The starting design is a 64-residue helical minibinder with a loop at its N-terminus, and it has no reliably modelled position on its target, an immunity 22 family protein from Tenacibaculum. All structures and effects described here are computed predictions, untested by experiment.

Target sequence: MIKLGKVSLWIGNFKSKEDLNSFIEEKYDEEGDVSSEFMSFLKVEFLDNQFQEVDFYQGLSTKQEVFEGFSYVESFIKSIPDLDWENNNSIILIYNFEYTPLRRQKGKIQFIDVYDYVED

Starting binder: KRIPISREEAALHFERMVEVYGAPDRFREDFDRLAEEAGDDDELFDRLYTDLVMKLMRWIVANQ

Each step swaps binder residues in the parent sequence, the best design up to that point, and is judged against it.

The predicted affinity of Arg2Tyr marks a decline from the parent sequence. The swap trades a positive charge in the N-terminal loop for an aromatic ring. Neither version docks convincingly, so contacts cannot explain the drop, and Arg2 stays.

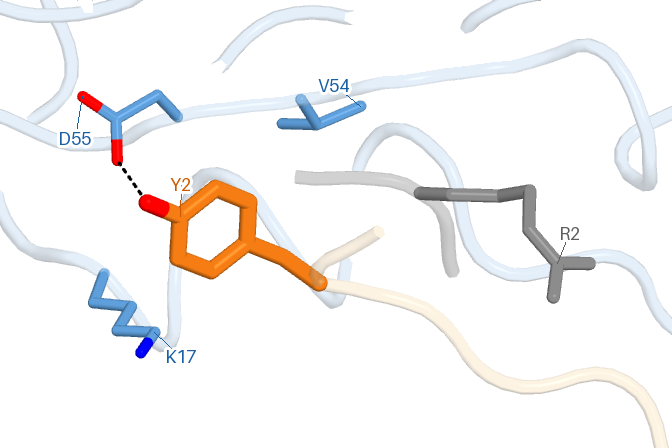
Arg2Tyr near target Lys17, Val54 and Asp55, with the old binder laid onto the new pose, the old side chain gray, the new one orange and target residues blue. Here and below, any dashes link polar atoms that lie close in one sampled model; the text follows the consensus of the predictions, so the two can differ.

Asp51Glu appears inconsequential for predicted binding. It lengthens an acidic side chain in helix 3 without changing the charge. The binder's placement remains uncertain, and the swap is not kept.

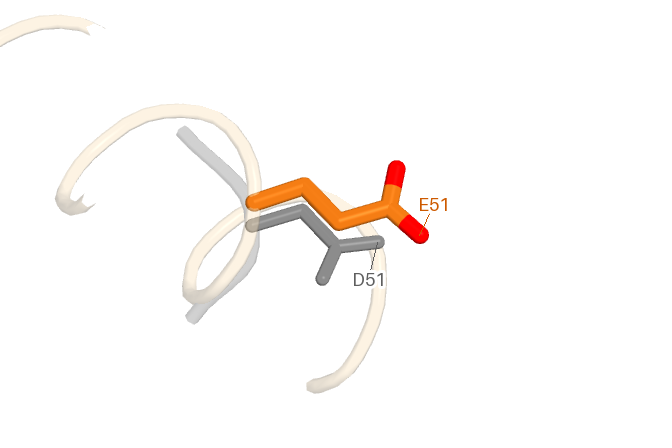
Asp51Glu, with no target residue near enough to draw.

If Val20Phe is applied, binding is predicted to go up. The binder now takes a credible pose, with the new ring in helix 1 resting against target Glu45 and Phe46. Phenylalanine reaches farther than valine and probably gives the target's aromatic loop residue a broad nonpolar partner. This becomes the parent sequence.

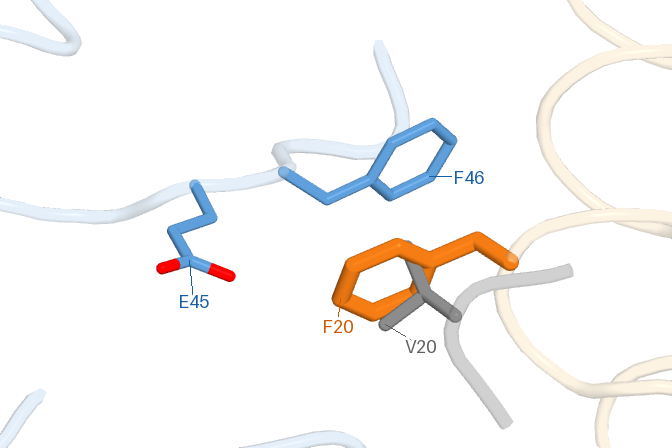
Val20Phe beside target Glu45 and Phe46.

For Lys1Thr, modelled affinity falls below the parent's. Lys1, at the tip of the binder's loop, forms a salt bridge with target Asp55, hydrogen-bonds to the backbone of target Glu68, lies against target Gly69 and Phe70, and pairs its backbone with that of target Val54. Threonine lacks the reach and charge, which may be why the pose becomes uncertain. Lys1 stays.

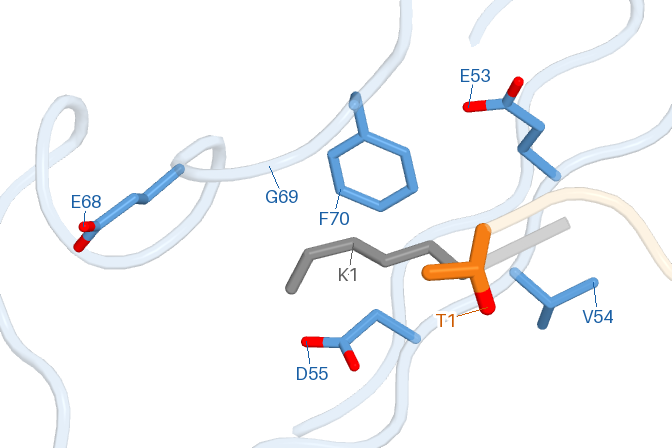
Lys1Thr among target Val54, Asp55, Glu68, Gly69 and Phe70.

Ile3Phe+Ile5Ser appears detrimental to predicted binding and is dropped. In the parent's loop, Ile3 nestles against target Ile24, Gln52 and Val54, while Ile5 only grazes target Asn49 and Gln50. The variant has no dependable pose. The ring may be too bulky, or serine too small and polar, but the two effects cannot be separated.

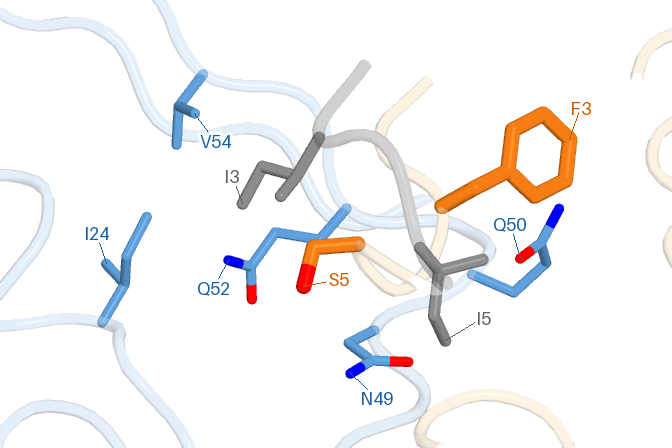
Ile3Phe+Ile5Ser laid onto the earlier design's pose, near target Ile24, Asn49, Gln50, Gln52 and Val54.

With Tyr21Leu applied, binding is expected to go down sharply. Tyr21 in helix 1 leans on target Ile2, and with leucine the binder no longer docks clearly. Leucine is also hydrophobic, so the ring's shape and reach, or its hydroxyl, probably matter. Tyr21 is retained.

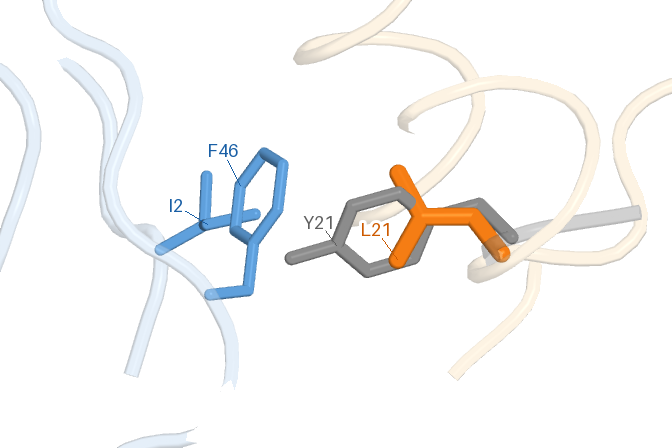
Tyr21Leu beside target Ile2 and Phe46.

Tyr49Phe registers a decline in computed affinity. Tyr49 in helix 3 lies against target Gln50, and removing only its hydroxyl leaves the pose unresolved. A polar ring edge may suit that amide neighbour, although no hydrogen bond between them is seen. The tyrosine stays.

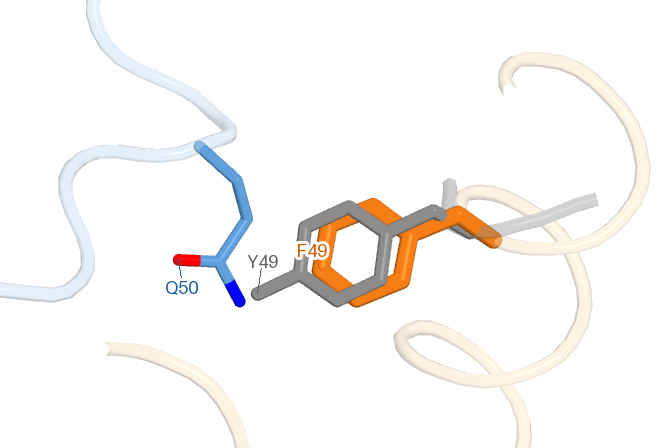
Tyr49Phe beside target Gln50.

Ile3Val appears to make no real difference to predicted binding. The shorter side chain in the binder's loop only brushes target Ile24, Gln52 and Val54, where isoleucine sits snugly. A close fit here therefore seems dispensable, but nothing is gained and Ile3 remains.

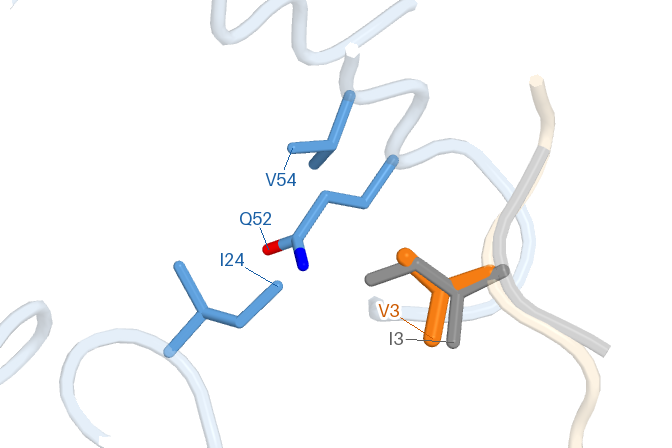
Ile3Val near target Ile24, Gln52 and Val54.

If Met57Ile is applied, modelled binding goes down. Met57 extends from helix 3 into a mixed site formed by target Ile2, Leu4, Asp48, Phe51 and Asn96. With isoleucine, no clear pose is found, perhaps because a short, branched side chain cannot follow methionine's path. The swap is discarded.

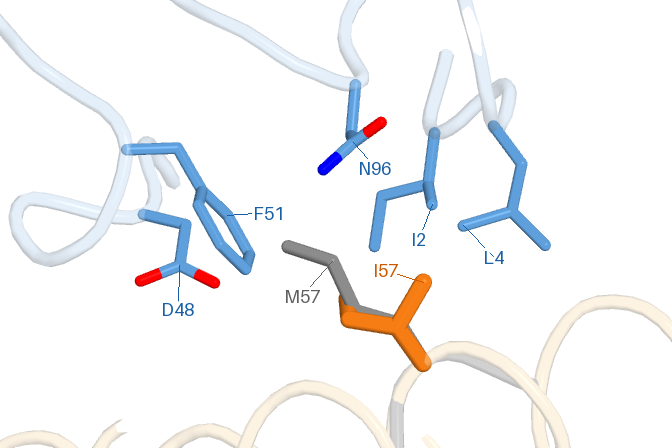
Met57Ile among target Ile2, Leu4, Asp48, Phe51 and Asn96.

For Met57Gln, predicted affinity shows a large improvement over the parent sequence. Glutamine keeps methionine's contact with target Ile2 and Phe51, gives up target Leu4, and hydrogen-bonds to target Asp48 and Asn96. An unbranched stem with an amide tip seems to satisfy both the nonpolar and polar parts of this site.

Elsewhere, binder Asp46 gains a hydrogen bond to target Gln50, and binder Arg2 settles against that same residue. Binder Ile3 leaves target Ile24, and binder Glu9 approaches the like-charged target Glu26. Gln57 is carried forward.

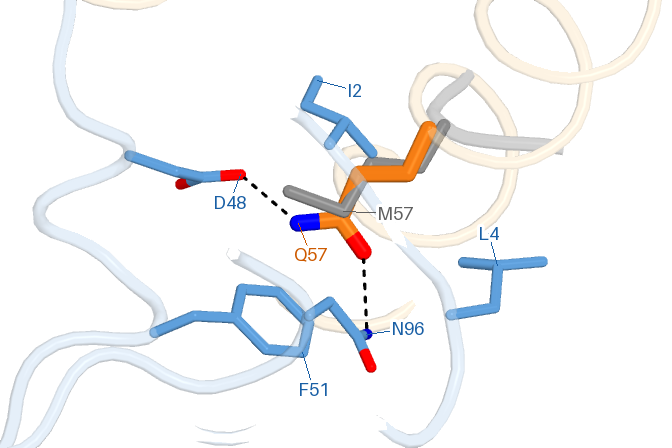
Met57Gln among target Ile2, Leu4, Asp48, Phe51 and Asn96.

Arg2Met+Ile5Val appears strongly detrimental to predicted binding. In the parent's loop, Arg2 rests on target Gln50 and Ile5 skims target Asn49 and Gln50. The variant cannot be placed with confidence. Losing a positive charge near an acidic target may contribute, but neither swap is isolated. Both are dropped.

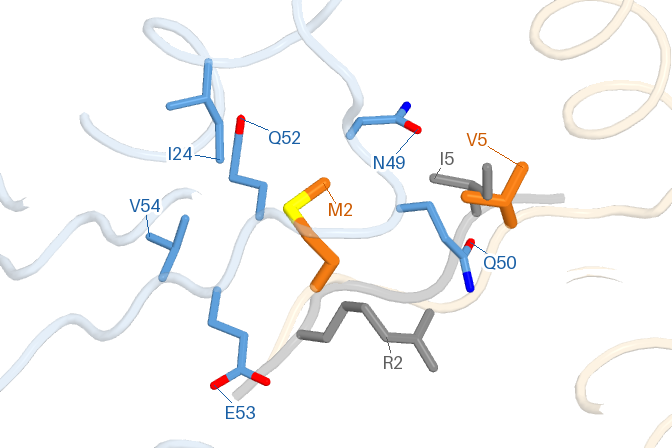
Arg2Met+Ile5Val near target Asn49, Gln50, Gln52 and Glu53.

Applying His13Asn is predicted to send binding down steeply. His13 in helix 1 hydrogen-bonds to target Glu26 and the backbone of target Leu47 while touching target Phe46 and Asn49. Asparagine keeps only the Phe46 contact, and binder Phe20 and Tyr21 lose their hold on that target ring. The imidazole probably both bridges polar groups and seats the helix. His13 stays, even though the variant separates binder Glu9 from target Glu26.

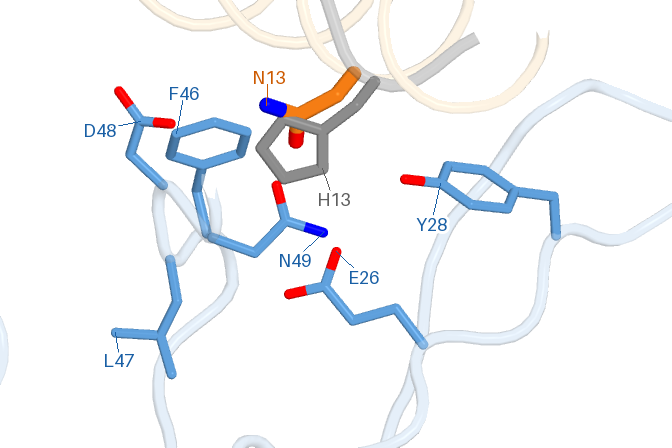
His13Asn near target Glu26, Phe46, Leu47 and Asn49.

The computed affinity of Lys1Gly is far below the parent's. Glycine preserves the backbone pairing with target Val54 but loses the salt bridge to target Asp55 and the contacts with target Glu68, Gly69 and Phe70. Binder Ile3 regains target Ile24 without rescuing the design. As with threonine, the missing long, charged side chain is the likely cause, and Lys1 is kept.

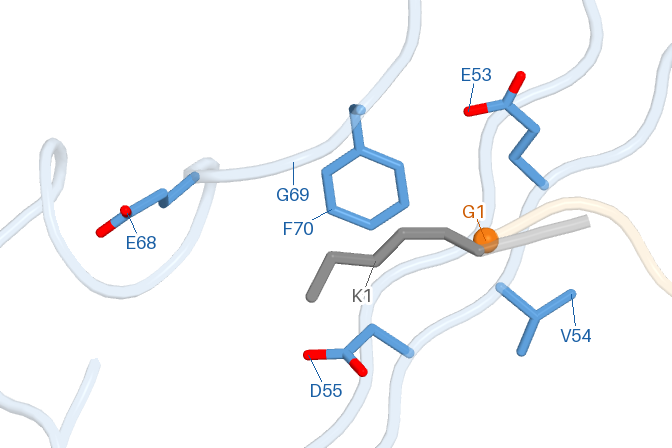
Lys1Gly among target Val54, Asp55, Glu68, Gly69 and Phe70.

Ile5Arg+Met17Phe appears beneficial to predicted binding. Where the loop's Ile5 made only glancing contact, arginine lies along target Asn49 and hydrogen-bonds to its backbone. In helix 1, Phe17 keeps methionine's contact with target Phe46 and extends to target Asp48. Either the new polar anchor or the broader ring could account for the gain.

The loop's contacts also shift: binder Lys1 and Arg2 meet target Glu53 while giving up target Glu68 and Gln50, respectively, and binder Ile3 returns to target Ile24. Binder Glu9 is no longer close to target Glu26. Both swaps enter the parent sequence.

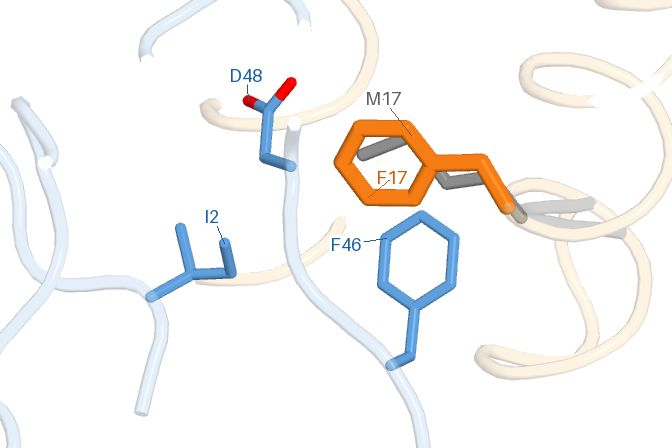
Met17Phe beside target Ile2, Phe46 and Asp48.

If Arg2Pro is applied, binding is expected to drop sharply. Proline touches target Glu53 as arginine does, but binder Lys1 loses its contact there. So small a contact change hardly explains the result. Proline may constrain the loop, and like the tyrosine and methionine tried here, it removes a positive charge. Arg2 stays.

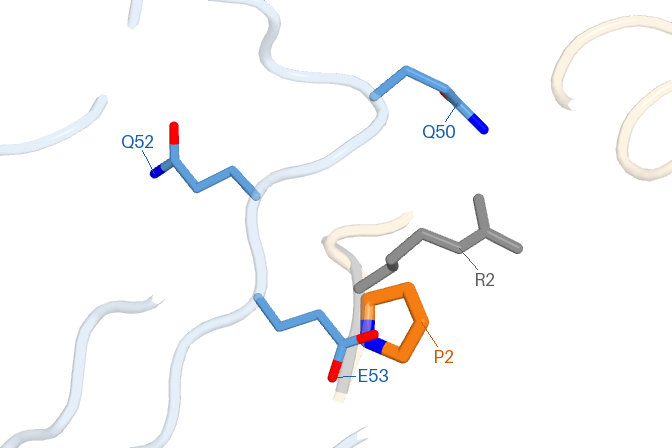
Arg2Pro near target Gln50, Gln52 and Glu53.

Ile60Glu+Val61Ile brings a large decline in modelled affinity. Both helix 3 positions still touch target Ile2, and Ile61 also reaches target Leu4. Binder Lys1, His13 and Arg16 gain polar links to target Glu68, Tyr28 and Asp33, respectively, while binder Gln57 sits less closely against target Asn96. A carboxylate against a hydrophobic side chain is a plausible cost, though crowding by Ile61 cannot be excluded. Neither swap is kept.

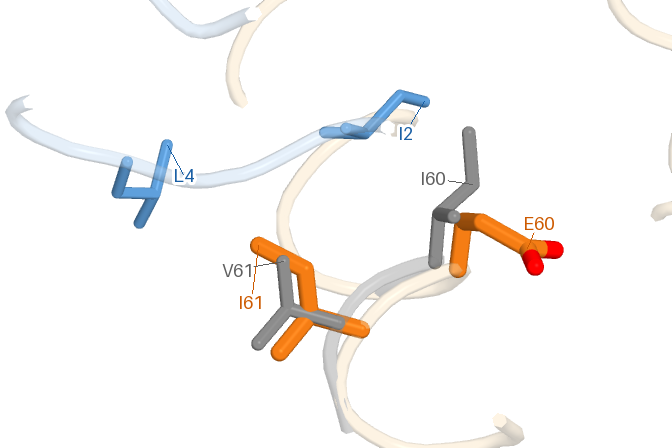
Ile60Glu+Val61Ile beside target Ile2 and Leu4.

Leu12Phe appears neutral for predicted binding. Either side chain in helix 1 rests on target Tyr28, so an aromatic partner seems to offer that ring no advantage over an aliphatic one. Leu12 remains.

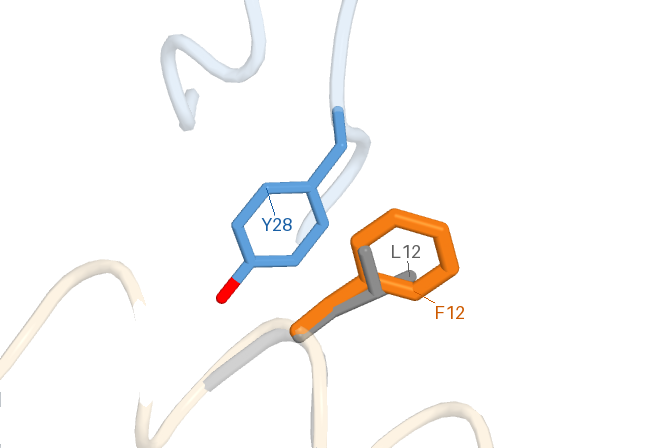
Leu12Phe beside target Tyr28.

With Lys1Arg+Arg16Glu applied, binding is predicted to go down. Arg1 keeps the salt bridge to target Asp55 and the backbone pairing with target Val54, and bonds to the backbone of target Glu68, but loses target Glu53 and Gly69. In helix 1, Glu16 touches target Phe46 as arginine does and adds target Val34, yet brings a negative charge close to target Asp33.

That repulsion may be the cost, though the swaps are not separated. Binder His13 gains hydrogen bonds to target Glu26 and Tyr28, and binder Phe17 reaches target Ile2, without making up the loss. The parent sequence stands.

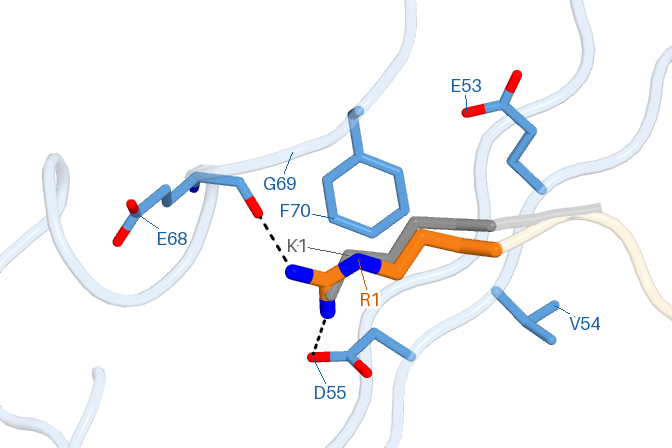
Lys1Arg among target Glu53, Val54, Asp55, Glu68, Gly69 and Phe70.

For Phe17Gln+Phe20Arg, predicted affinity declines steeply. Both helix 1 positions still touch target Phe46. Gln17 turns a packing contact with target Asp48 into a hydrogen bond, and Arg20 turns one with target Glu45 into a salt bridge. Binder Lys1, His13 and Arg16 also gain polar links, while the binder's loop loses contact with target Ile24 and some of its grip on target Glu53 and Val54. The new bonds probably cannot repay the loss of aromatic cover around target Phe46, and the pair is rejected.

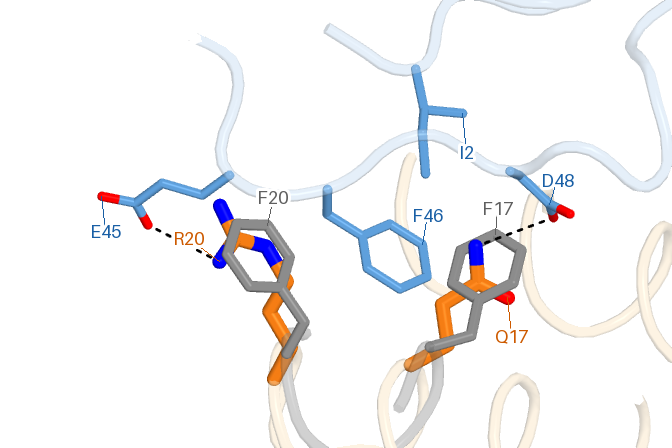
Phe17Gln+Phe20Arg near target Ile2, Glu45, Phe46 and Asp48.

The best design overall carries Ile5Arg+Met17Phe+Val20Phe+Met57Gln. It is predicted to bind far better than the start, and its modelled interface is confident.

Final binder: KRIPRSREEAALHFERFVEFYGAPDRFREDFDRLAEEAGDDDELFDRLYTDLVMKLQRWIVANQ

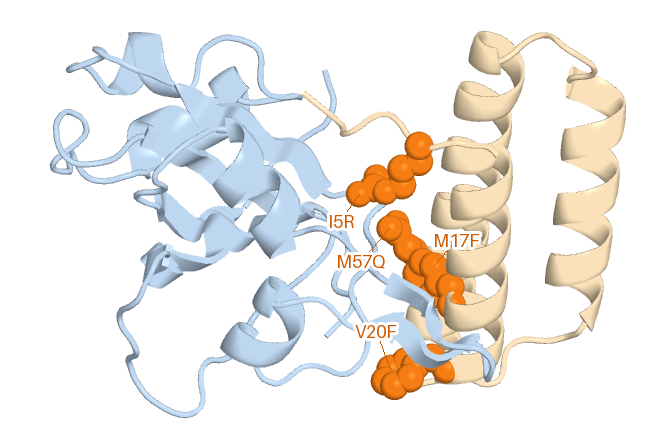
The final complex, with the target pale blue, the binder pale orange and side chains that differ from the start shown as orange spheres.

The predictions favor a binder that surrounds target Phe46 with rings from helix 1: Phe20, Tyr21, the hydrogen-bonding His13 and probably Phe17. From helix 3, they favor an unbranched amide at position 57, which can bond to target Asp48 and Asn96 while lying against target Ile2 and Phe51. Tyrosine is preferred at binder position 49, beside target Gln50, and binder Ile60 and Val61 give target Ile2 nonpolar cover.

In the binder's loop, the predictions favor Lys1 against target Asp55 and Arg2 near target Glu53. Arg5 reaches the backbone of target Asn49, though its benefit is seen only together with Phe17. Binder position 3 tolerates valine, and position 12 accepts leucine or phenylalanine.

The changes to avoid are shortening Lys1, uncharged replacements for Arg2, isoleucine at position 57 and giving up the rings around target Phe46. Acids at binder positions 16 and 60 are also suspect, although each is tested only in a pair. On this target, extra hydrogen bonds and salt bridges do not by themselves improve predicted binding.